Nanobody mutations against a BrnT family toxin

A tryptophan sits at the very end of the target, a BrnT family toxin from Gammaproteobacteria, offering a broad aromatic ring and a hydrogen-bond donor in one side chain. The site also includes several strands and acidic loops. All the structures and binding effects described here are computed, not measured.

The target sequence: MNITFDPAKDRLNIANHGVSLALAARLEWDLMVCREDDREDYGELRLQCFAPIADQLYCVICIEDDDDYRIISLREATPREVRNYARDRQDW

The starting nanobody: QVQLVESGGGLVRTGGSLRLSCAASGSKLSSFTVKWYRQAPGLQREWIATILVLGKTKYASSVEGRFTGSRENEETVYLYLNNLEPEDTAVYYCEVRKPGSRVSYWGQGTQVTVSS

Backbone model:
Amino acid sequence: MNITFDPAKDRLNIANHGVSLALAARLEWDLMVCREDDREDYGELRLQCFAPIADQLYCVICIEDDDDYRIISLREATPREVRNYARDRQDW
Amino acid sequence: QVQLVESGGGLVRTGGSLRLSCAASGSKLSSFTVKWYRQAPGLQREWIATILVLGKTKYASSVEGRFTGSRENEETVYLYLNNLEPEDTAVYYCEVRKPGSRVSYWGQGTQVTVSS
Repeated sequence: MNITFDPAKDRLNIANHGVSLALAARLEWDLMVCREDDREDYGELRLQCFAPIADQLYCVICIEDDDDYRIISLREATPREVRNYARDRQDW
Repeated sequence: QVQLVESGGGLVRTGGSLRLSCAASGSKLSSFTVKWYRQAPGLQREWIATILVLGKTKYASSVEGRFTGSRENEETVYLYLNNLEPEDTAVYYCEVRKPGSRVSYWGQGTQVTVSS
């Protein structure tokens, strides 16, 4: 599986969230919980996914194309998102 | 232990239709990418369809236009087989995997037999 990102998006993510999109390669993808990103993006659908690196939960926005994942943004999850993740993970 | 189960196979005549199901025992498939494969006797397993988490689909050229993958609820992913022909006879398998994961789950398969 390939993880890619646009360098311009990476620069914006660092500016906005203090982390590089390259960090997505370190996510514990086996523990991912995903849903549709509710913002419309013309011509493509976006996943909103939550997964940890160690004890910190992250929110990653990406586009799934077969086995390839293009990372759009990455940030730490909010406390509400952590609670929702804990609830939703228990269904697995 | 999670068990993945395909169902909906059977015997149909040429031109017939079937609906295959892929479901996980005691779990939902809402965060899994689902792929369908088939294996006819003496042949290698062939990828035929992918149903992404958000429902976008891709198909092998051999089935495009006749087969349709669908997410209709959080528990089950379907593969609709239309206009079946004898060469579609095979055991059909689903594989499920979370995005980015190295771990796949496979079912035992469901037999589809298409008679002339």

Numbering runs sequentially along each chain, not by an antibody scheme. At the outset, the nanobody's CDR1 reaches the toxin's Trp92, Cys34 and acidic stretch from Glu64 to Asp67. CDR2 covers the target's Leu47 and its neighbors, while CDR3 lies along the target's Asp30, Met32 and Tyr69. Each mutant is built on the incumbent, the best nanobody so far, and compared with it.

The mutant p.Ser30Gly + p.Val103Ile is predicted to bind more weakly. Position 30 in CDR1 has no lasting contact either way. In CDR3, isoleucine sits more fully against the toxin's Asp30 than valine does, and the nanobody's Gly100 gains a backbone hydrogen bond to target Tyr69. These contacts do not explain the decline.

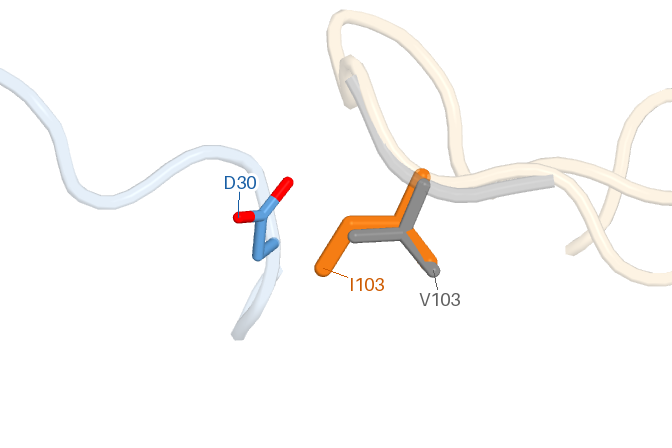
The p.Val103Ile mutation beside target Asp30, with the old side chain gray, the new one orange and the target blue. These views use one predicted model apiece and draw its polar contacts as dashes; the discussion ignores those that don't recur across predictions.

With p.Lys98Arg + p.Ser104Gly, both in CDR3, the modelled interaction gets stronger. Lys98 rests against the toxin's Asp30 and hydrogen-bonds to its Met32 backbone. Arginine keeps that bond, lies along target Leu31 and Met32, and also bonds to the backbone of target Trp92, which gains a bond from the nanobody's Ser27. Arginine's branched tip plausibly ties these parts of the site together, though Gly104 could contribute without touching the target. This pair becomes the incumbent.

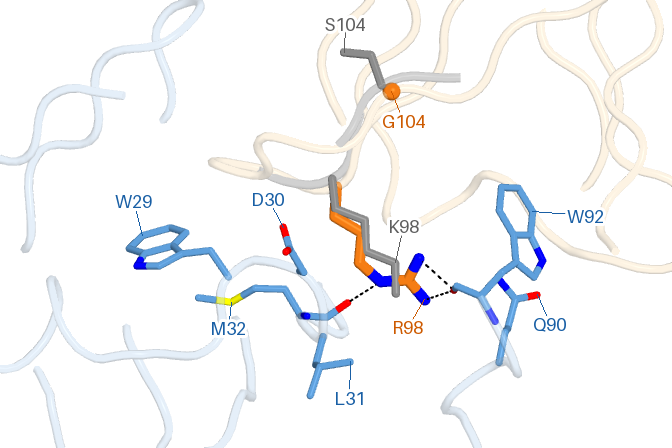
The p.Lys98Arg + p.Ser104Gly mutations near target Asp30, Leu31, Met32 and Trp92.

Next, p.Arg98Tyr + p.Gly100Tyr comes out far behind in the prediction. No reliable binding arrangement emerges, so the new contacts are unknown. The incumbent uses Arg98 to bond with the toxin's backbone and Gly100 to bond with its Tyr69, and the two CDR3 changes cannot be judged separately.

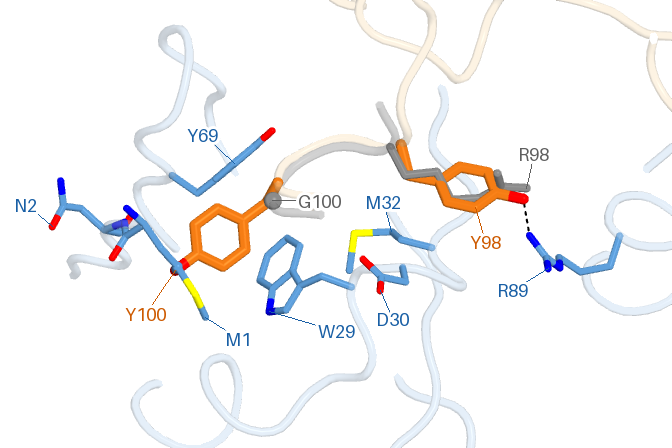
The p.Arg98Tyr + p.Gly100Tyr mutations with target Trp29, Asp30, Met32 and Tyr69.

The combination p.Lys35Arg + p.Val53Phe is expected to be a much weaker binder, and its placement is also uncertain. In the incumbent, Lys35 of CDR1 pairs with the toxin's Asp66, while Val53 of CDR2 nestles against target Leu47 and bonds through its backbone to target Glu64. A phenyl ring may be too bulky there, but that is conjecture.

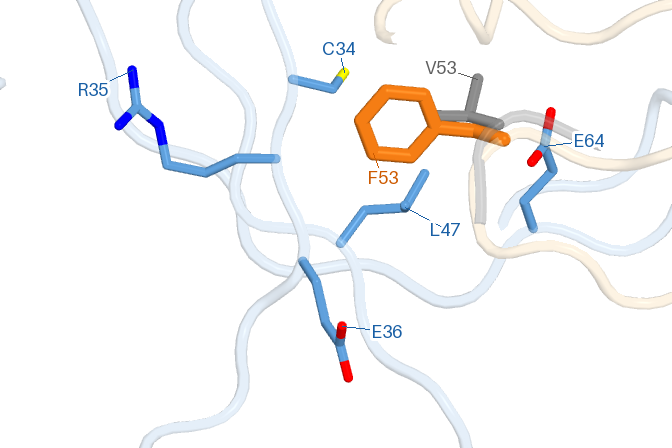
The p.Val53Phe mutation with target Cys34, Glu36, Leu47 and Glu64.

The changes p.Ser27Ala + p.Tyr105Ser are predicted to diminish binding sharply. Both positions flank the toxin's Trp92. In CDR1, alanine still touches it but lacks serine's hydrogen-bonding hydroxyl, and in CDR3, serine loses the contact that the tyrosine ring provides. The nanobody's Arg98 also loses its bond to that residue and ends up near the like-charged target Arg89. The hold on the toxin's tail appears to loosen.

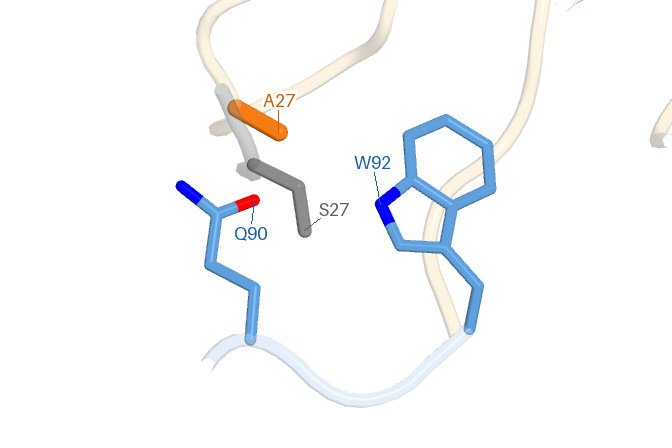
The p.Ser27Ala mutation beside target Gln90 and Trp92.

For p.Ser27Thr + p.Ser31Phe, both in CDR1, the modelled interaction gets much weaker. Thr27 only grazes the toxin's Asp91 and Trp92, without serine's hydrogen bond. Phe31 leans on target Val33 but gives up Ser31's bond to the target's Cys34 backbone. Framework residues Val2 and Ala24 lose touch with the tryptophan too, suggesting that extra bulk unsettles the local fit.

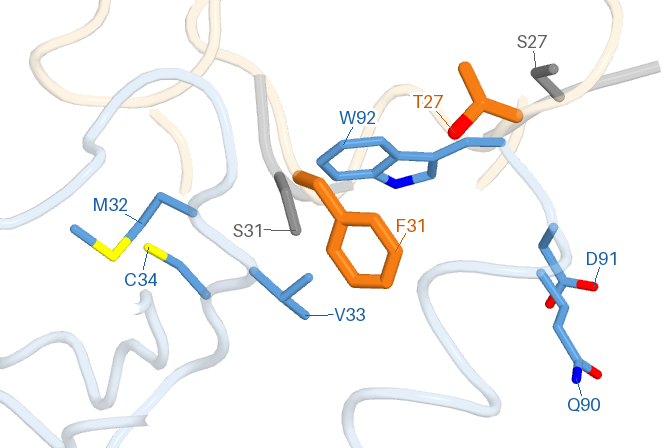
The p.Ser27Thr + p.Ser31Phe mutations with target Val33, Cys34, Asp91 and Trp92.

The single CDR1 mutation p.Thr33Lys is predicted to boost binding. Threonine hydrogen-bonds to the toxin's Glu64, whereas lysine reaches the target's Asp66 backbone and forms a salt bridge with its Asp67. A long, positive side chain seems to suit this acidic loop when its tip can reach both. Lys33 joins the incumbent.

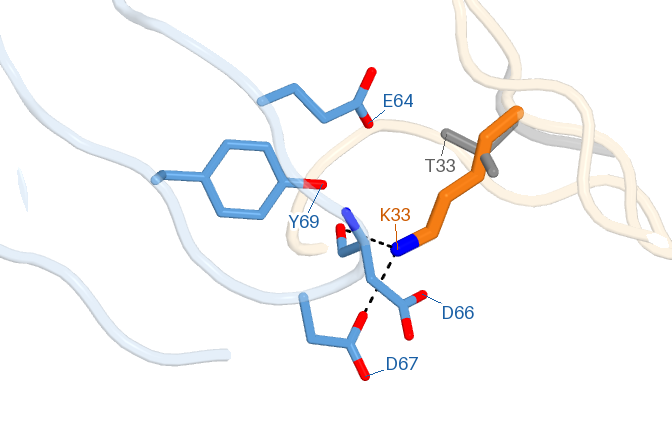
The p.Thr33Lys mutation with target Glu64, Asp66, Asp67 and Tyr69.

Nearby, p.Lys35Asn leaves predicted binding about the same and is not kept. The shorter, neutral asparagine loses the salt bridge to the toxin's Asp66, and the nanobody's Arg102 loses a backbone bond to target Asp30. The bridge looks dispensable here, perhaps because Lys33 already engages the same loop.

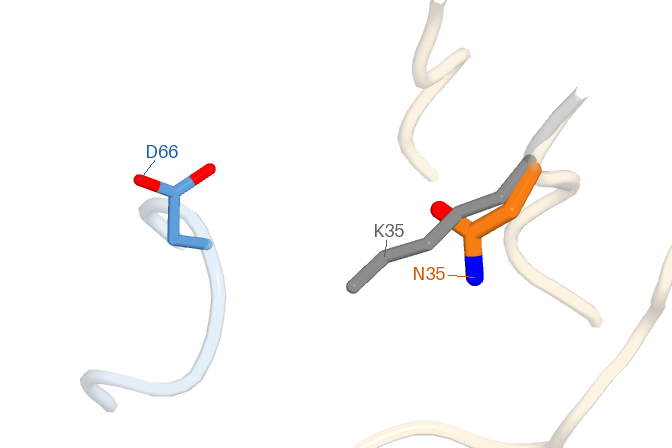
The p.Lys35Asn mutation beside target Asp66.

The mutant p.Ser31Thr + p.Arg102Met is expected to be a weaker binder. Thr31 preserves the bond to the toxin's Cys34 backbone but loses serine's contact with its Val33. In CDR3, Met102 keeps the backbone bond to target Asp30. Removing a positive charge near that aspartate may matter, though neither mutation is tested alone.

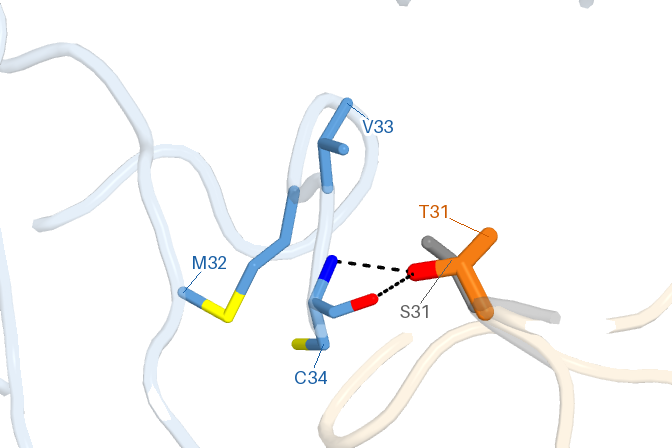
The p.Ser31Thr mutation with target Met32, Val33 and Cys34.

On its own, p.Val96Leu comes out behind in the prediction. Both side chains at this CDR3 position touch the toxin's Trp92. With leucine, however, the nanobody's Ser27 and Arg98 lose their bonds to it, and the backbone of the nanobody's Lys28 switches from target Gln90 to the tryptophan. One extra carbon seems enough to nudge the tail out of register.

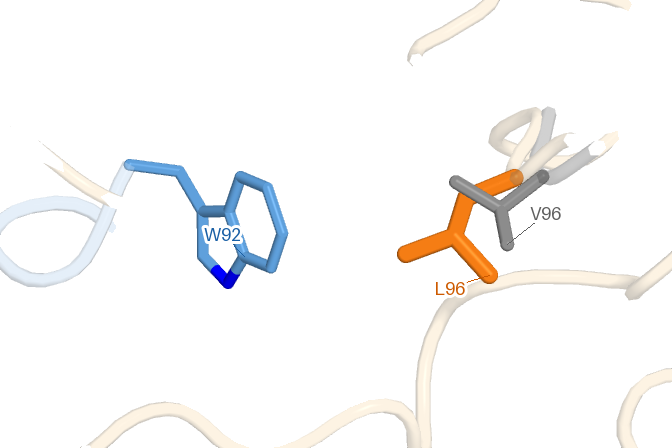
The p.Val96Leu mutation beside target Trp92.

The CDR3 pair p.Arg98Lys + p.Pro99Ile is predicted to bind far more weakly. Lysine trades arginine's bonds to the toxin's Met32 and Trp92 backbones for one to its Asp30 backbone. Isoleucine retains proline's contacts with target Cys34 and Tyr69 and adds target Trp29 and Met32. That broader coverage may not make up for the lost bonds and proline's rigidity.

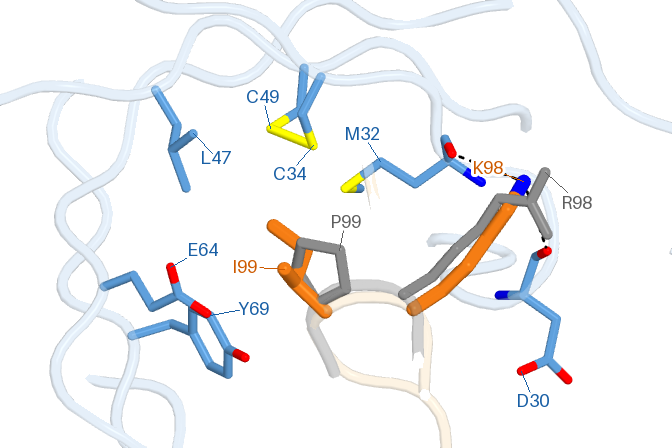
The p.Arg98Lys + p.Pro99Ile mutations with target Asp30, Met32, Cys34 and Tyr69.

With p.Arg98Lys + p.Arg102Glu, the modelled interaction gets weaker. Lys98 holds the toxin's Met32 but no longer reaches its Leu31 or Trp92. Glu102 loses the backbone bond to target Asp30 and merely brushes it, placing one acid near another. Either change could account for the result.

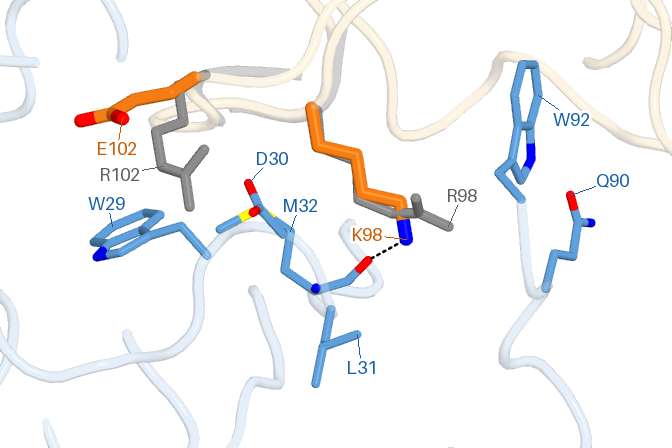
The p.Arg98Lys + p.Arg102Glu mutations with target Asp30, Leu31, Met32 and Trp92.

The substitutions p.Phe32Glu + p.Pro99Gly are predicted to diminish binding greatly. In CDR1, glutamate still meets the toxin's Trp92, but offers a charge in place of an aromatic face. Gly99 gives up proline's contacts with target Cys34 and Tyr69 and only skims target Met1, Trp29 and Asp30. Lost hydrophobic surface and a floppier CDR3 are both plausible causes.

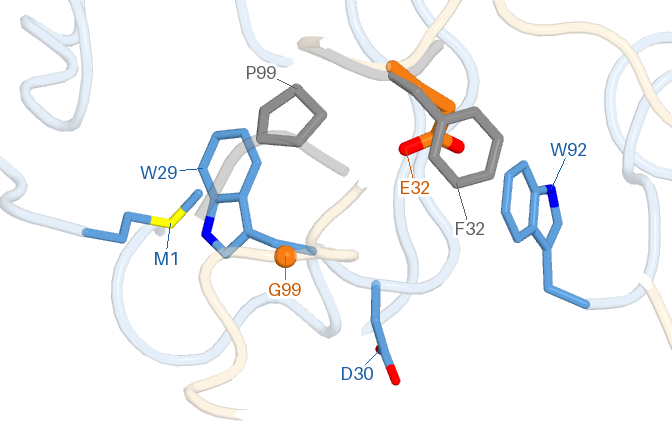
The p.Phe32Glu + p.Pro99Gly mutations with target Met1, Trp29, Asp30 and Trp92, the old binder laid onto the new pose.

In CDR2, p.Lys56Arg makes little difference to predicted binding, so the lysine stays. Its salt bridge with the toxin's Asp65 gives way to glancing contact with target Glu64 and Asp65. This bridge, too, appears to contribute little.

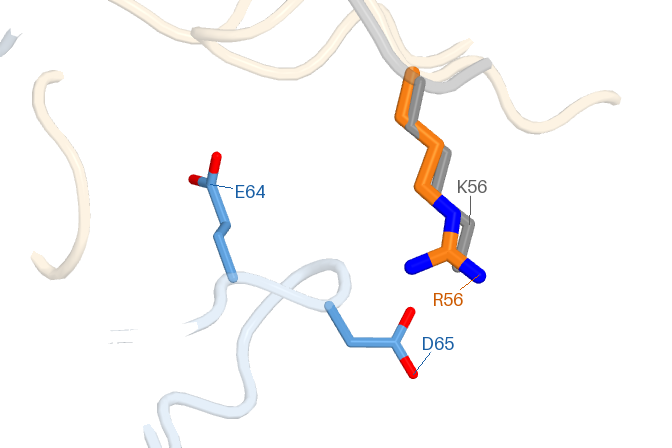
The p.Lys56Arg mutation beside target Glu64 and Asp65.

The same swap in CDR1, p.Lys33Arg, is predicted to bind more weakly. Arginine loses lysine's bond to the toxin's Asp66 backbone and its bridge to target Asp67, making only faint contact with the acidic stretch. Since the charge is unchanged, lysine's advantage probably lies in how its compact tip fits.

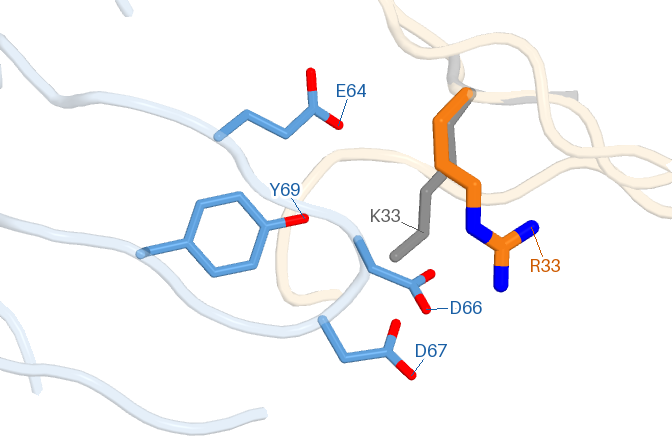
The p.Lys33Arg mutation with target Glu64, Asp66, Asp67 and Tyr69.

The mutant p.Leu52Val + p.Gly100Leu comes out behind in the prediction. Leu100 exchanges glycine's backbone bond to the toxin's Tyr69 for side-chain contact with target Met1, Ile3, Trp29 and Tyr69. Val52 still touches target Glu64, but its CDR2 neighbors Leu54 and Lys56 let go of target Arg46 and Asp65, respectively. The shift in CDR2 may outweigh anything gained in CDR3.

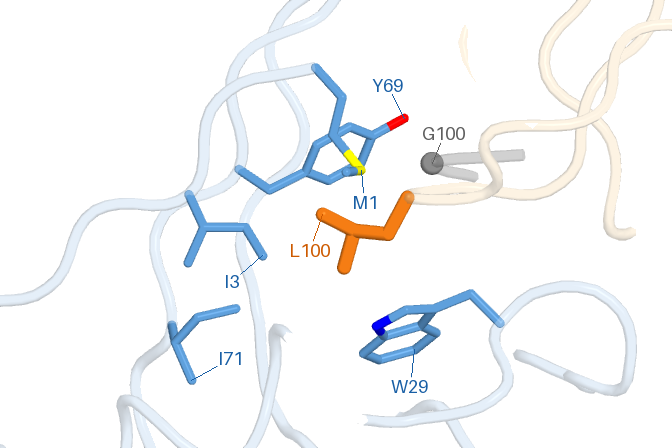
The p.Gly100Leu mutation with target Met1, Ile3, Trp29 and Tyr69.

With p.Gly100Tyr + p.Val103Arg, the nanobody is expected to be a stronger binder. Tyr100 gives up glycine's backbone bond and spreads across the toxin's Met1, Asn2, Ile3, Trp29 and Tyr69, a largely nonpolar patch that suits an aromatic ring. Arg103, like valine, scarcely meets target Asp30, though its charge could help. Tyr100 also appears in an earlier mutant that lacks Arg98, so its value may depend on that arginine. Both mutations enter the incumbent.

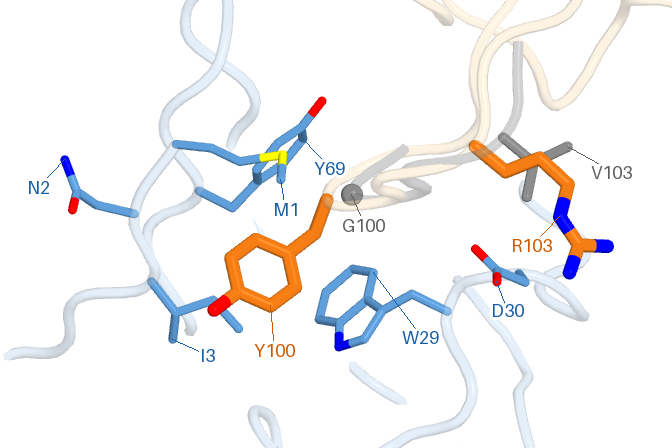
The p.Gly100Tyr + p.Val103Arg mutations with target Met1, Asn2, Ile3, Trp29, Asp30 and Tyr69.

For p.Phe32Ile + p.Tyr100Leu, the modelled interaction gets much weaker. Ile32 still touches the toxin's Trp92. Leu100 keeps target Ile3, Trp29 and Tyr69 but falls short of target Met1 and Asn2. Flat rings may cover these surfaces better than branched chains, although the loss cannot be assigned to either position.

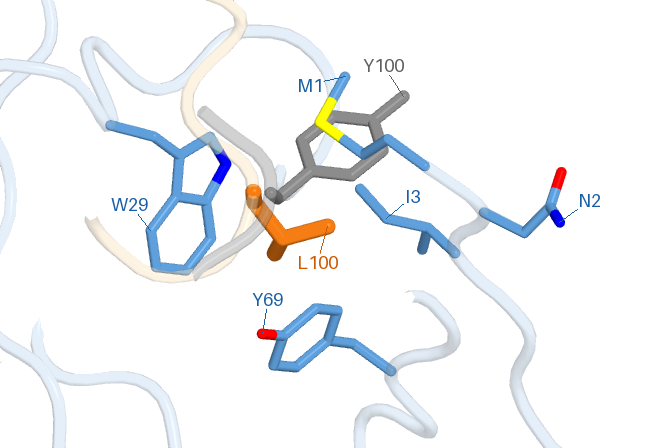
The p.Tyr100Leu mutation with target Met1, Asn2, Ile3, Trp29 and Tyr69.

The best design overall carries p.Thr33Lys + p.Lys98Arg + p.Gly100Tyr + p.Val103Arg + p.Ser104Gly. It is predicted to bind far more tightly than the starting nanobody, with a confidently modelled interface.

Its sequence: QVQLVESGGGLVRTGGSLRLSCAASGSKLSSFKVKWYRQAPGLQREWIATILVLGKTKYASSVEGRFTGSRENEETVYLYLNNLEPEDTAVYYCEVRRPYSRRGYWGQGTQVTVSS

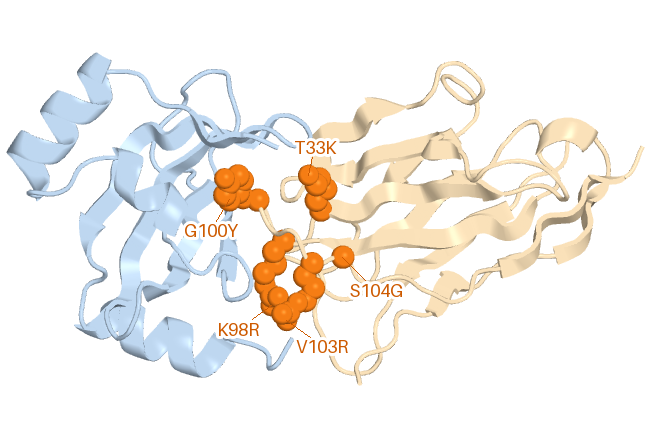
The final complex, with the target pale blue, the nanobody pale orange and the changed side chains as orange spheres.

The predictions favor a close-fitting cradle for the toxin's Trp92. The nanobody supplies aromatic rings at 32 and 105, a valine at 96 and a hydrogen-bonding serine at 27, while Arg98 links the tryptophan's backbone to that of target Met32. In CDR3 they also favor a rigid Pro99 and an aromatic Tyr100 over the target's Trp29 and Tyr69, the latter extending to the toxin's N-terminus. A small Ser31 bonds to the target's Cys34 backbone, and hydrophobic Val53 and Leu54 cover target Leu47. Much of this evidence comes from paired mutations, so individual contributions remain uncertain.

At the acidic loop, the predictions favor lysine at nanobody position 33, while the salt bridges from 35 and 56 seem optional. They argue against crowding the tryptophan, stripping away its aromatic neighbors, putting an acid near target Asp30, or treating lysine and arginine as interchangeable at 33 and 98.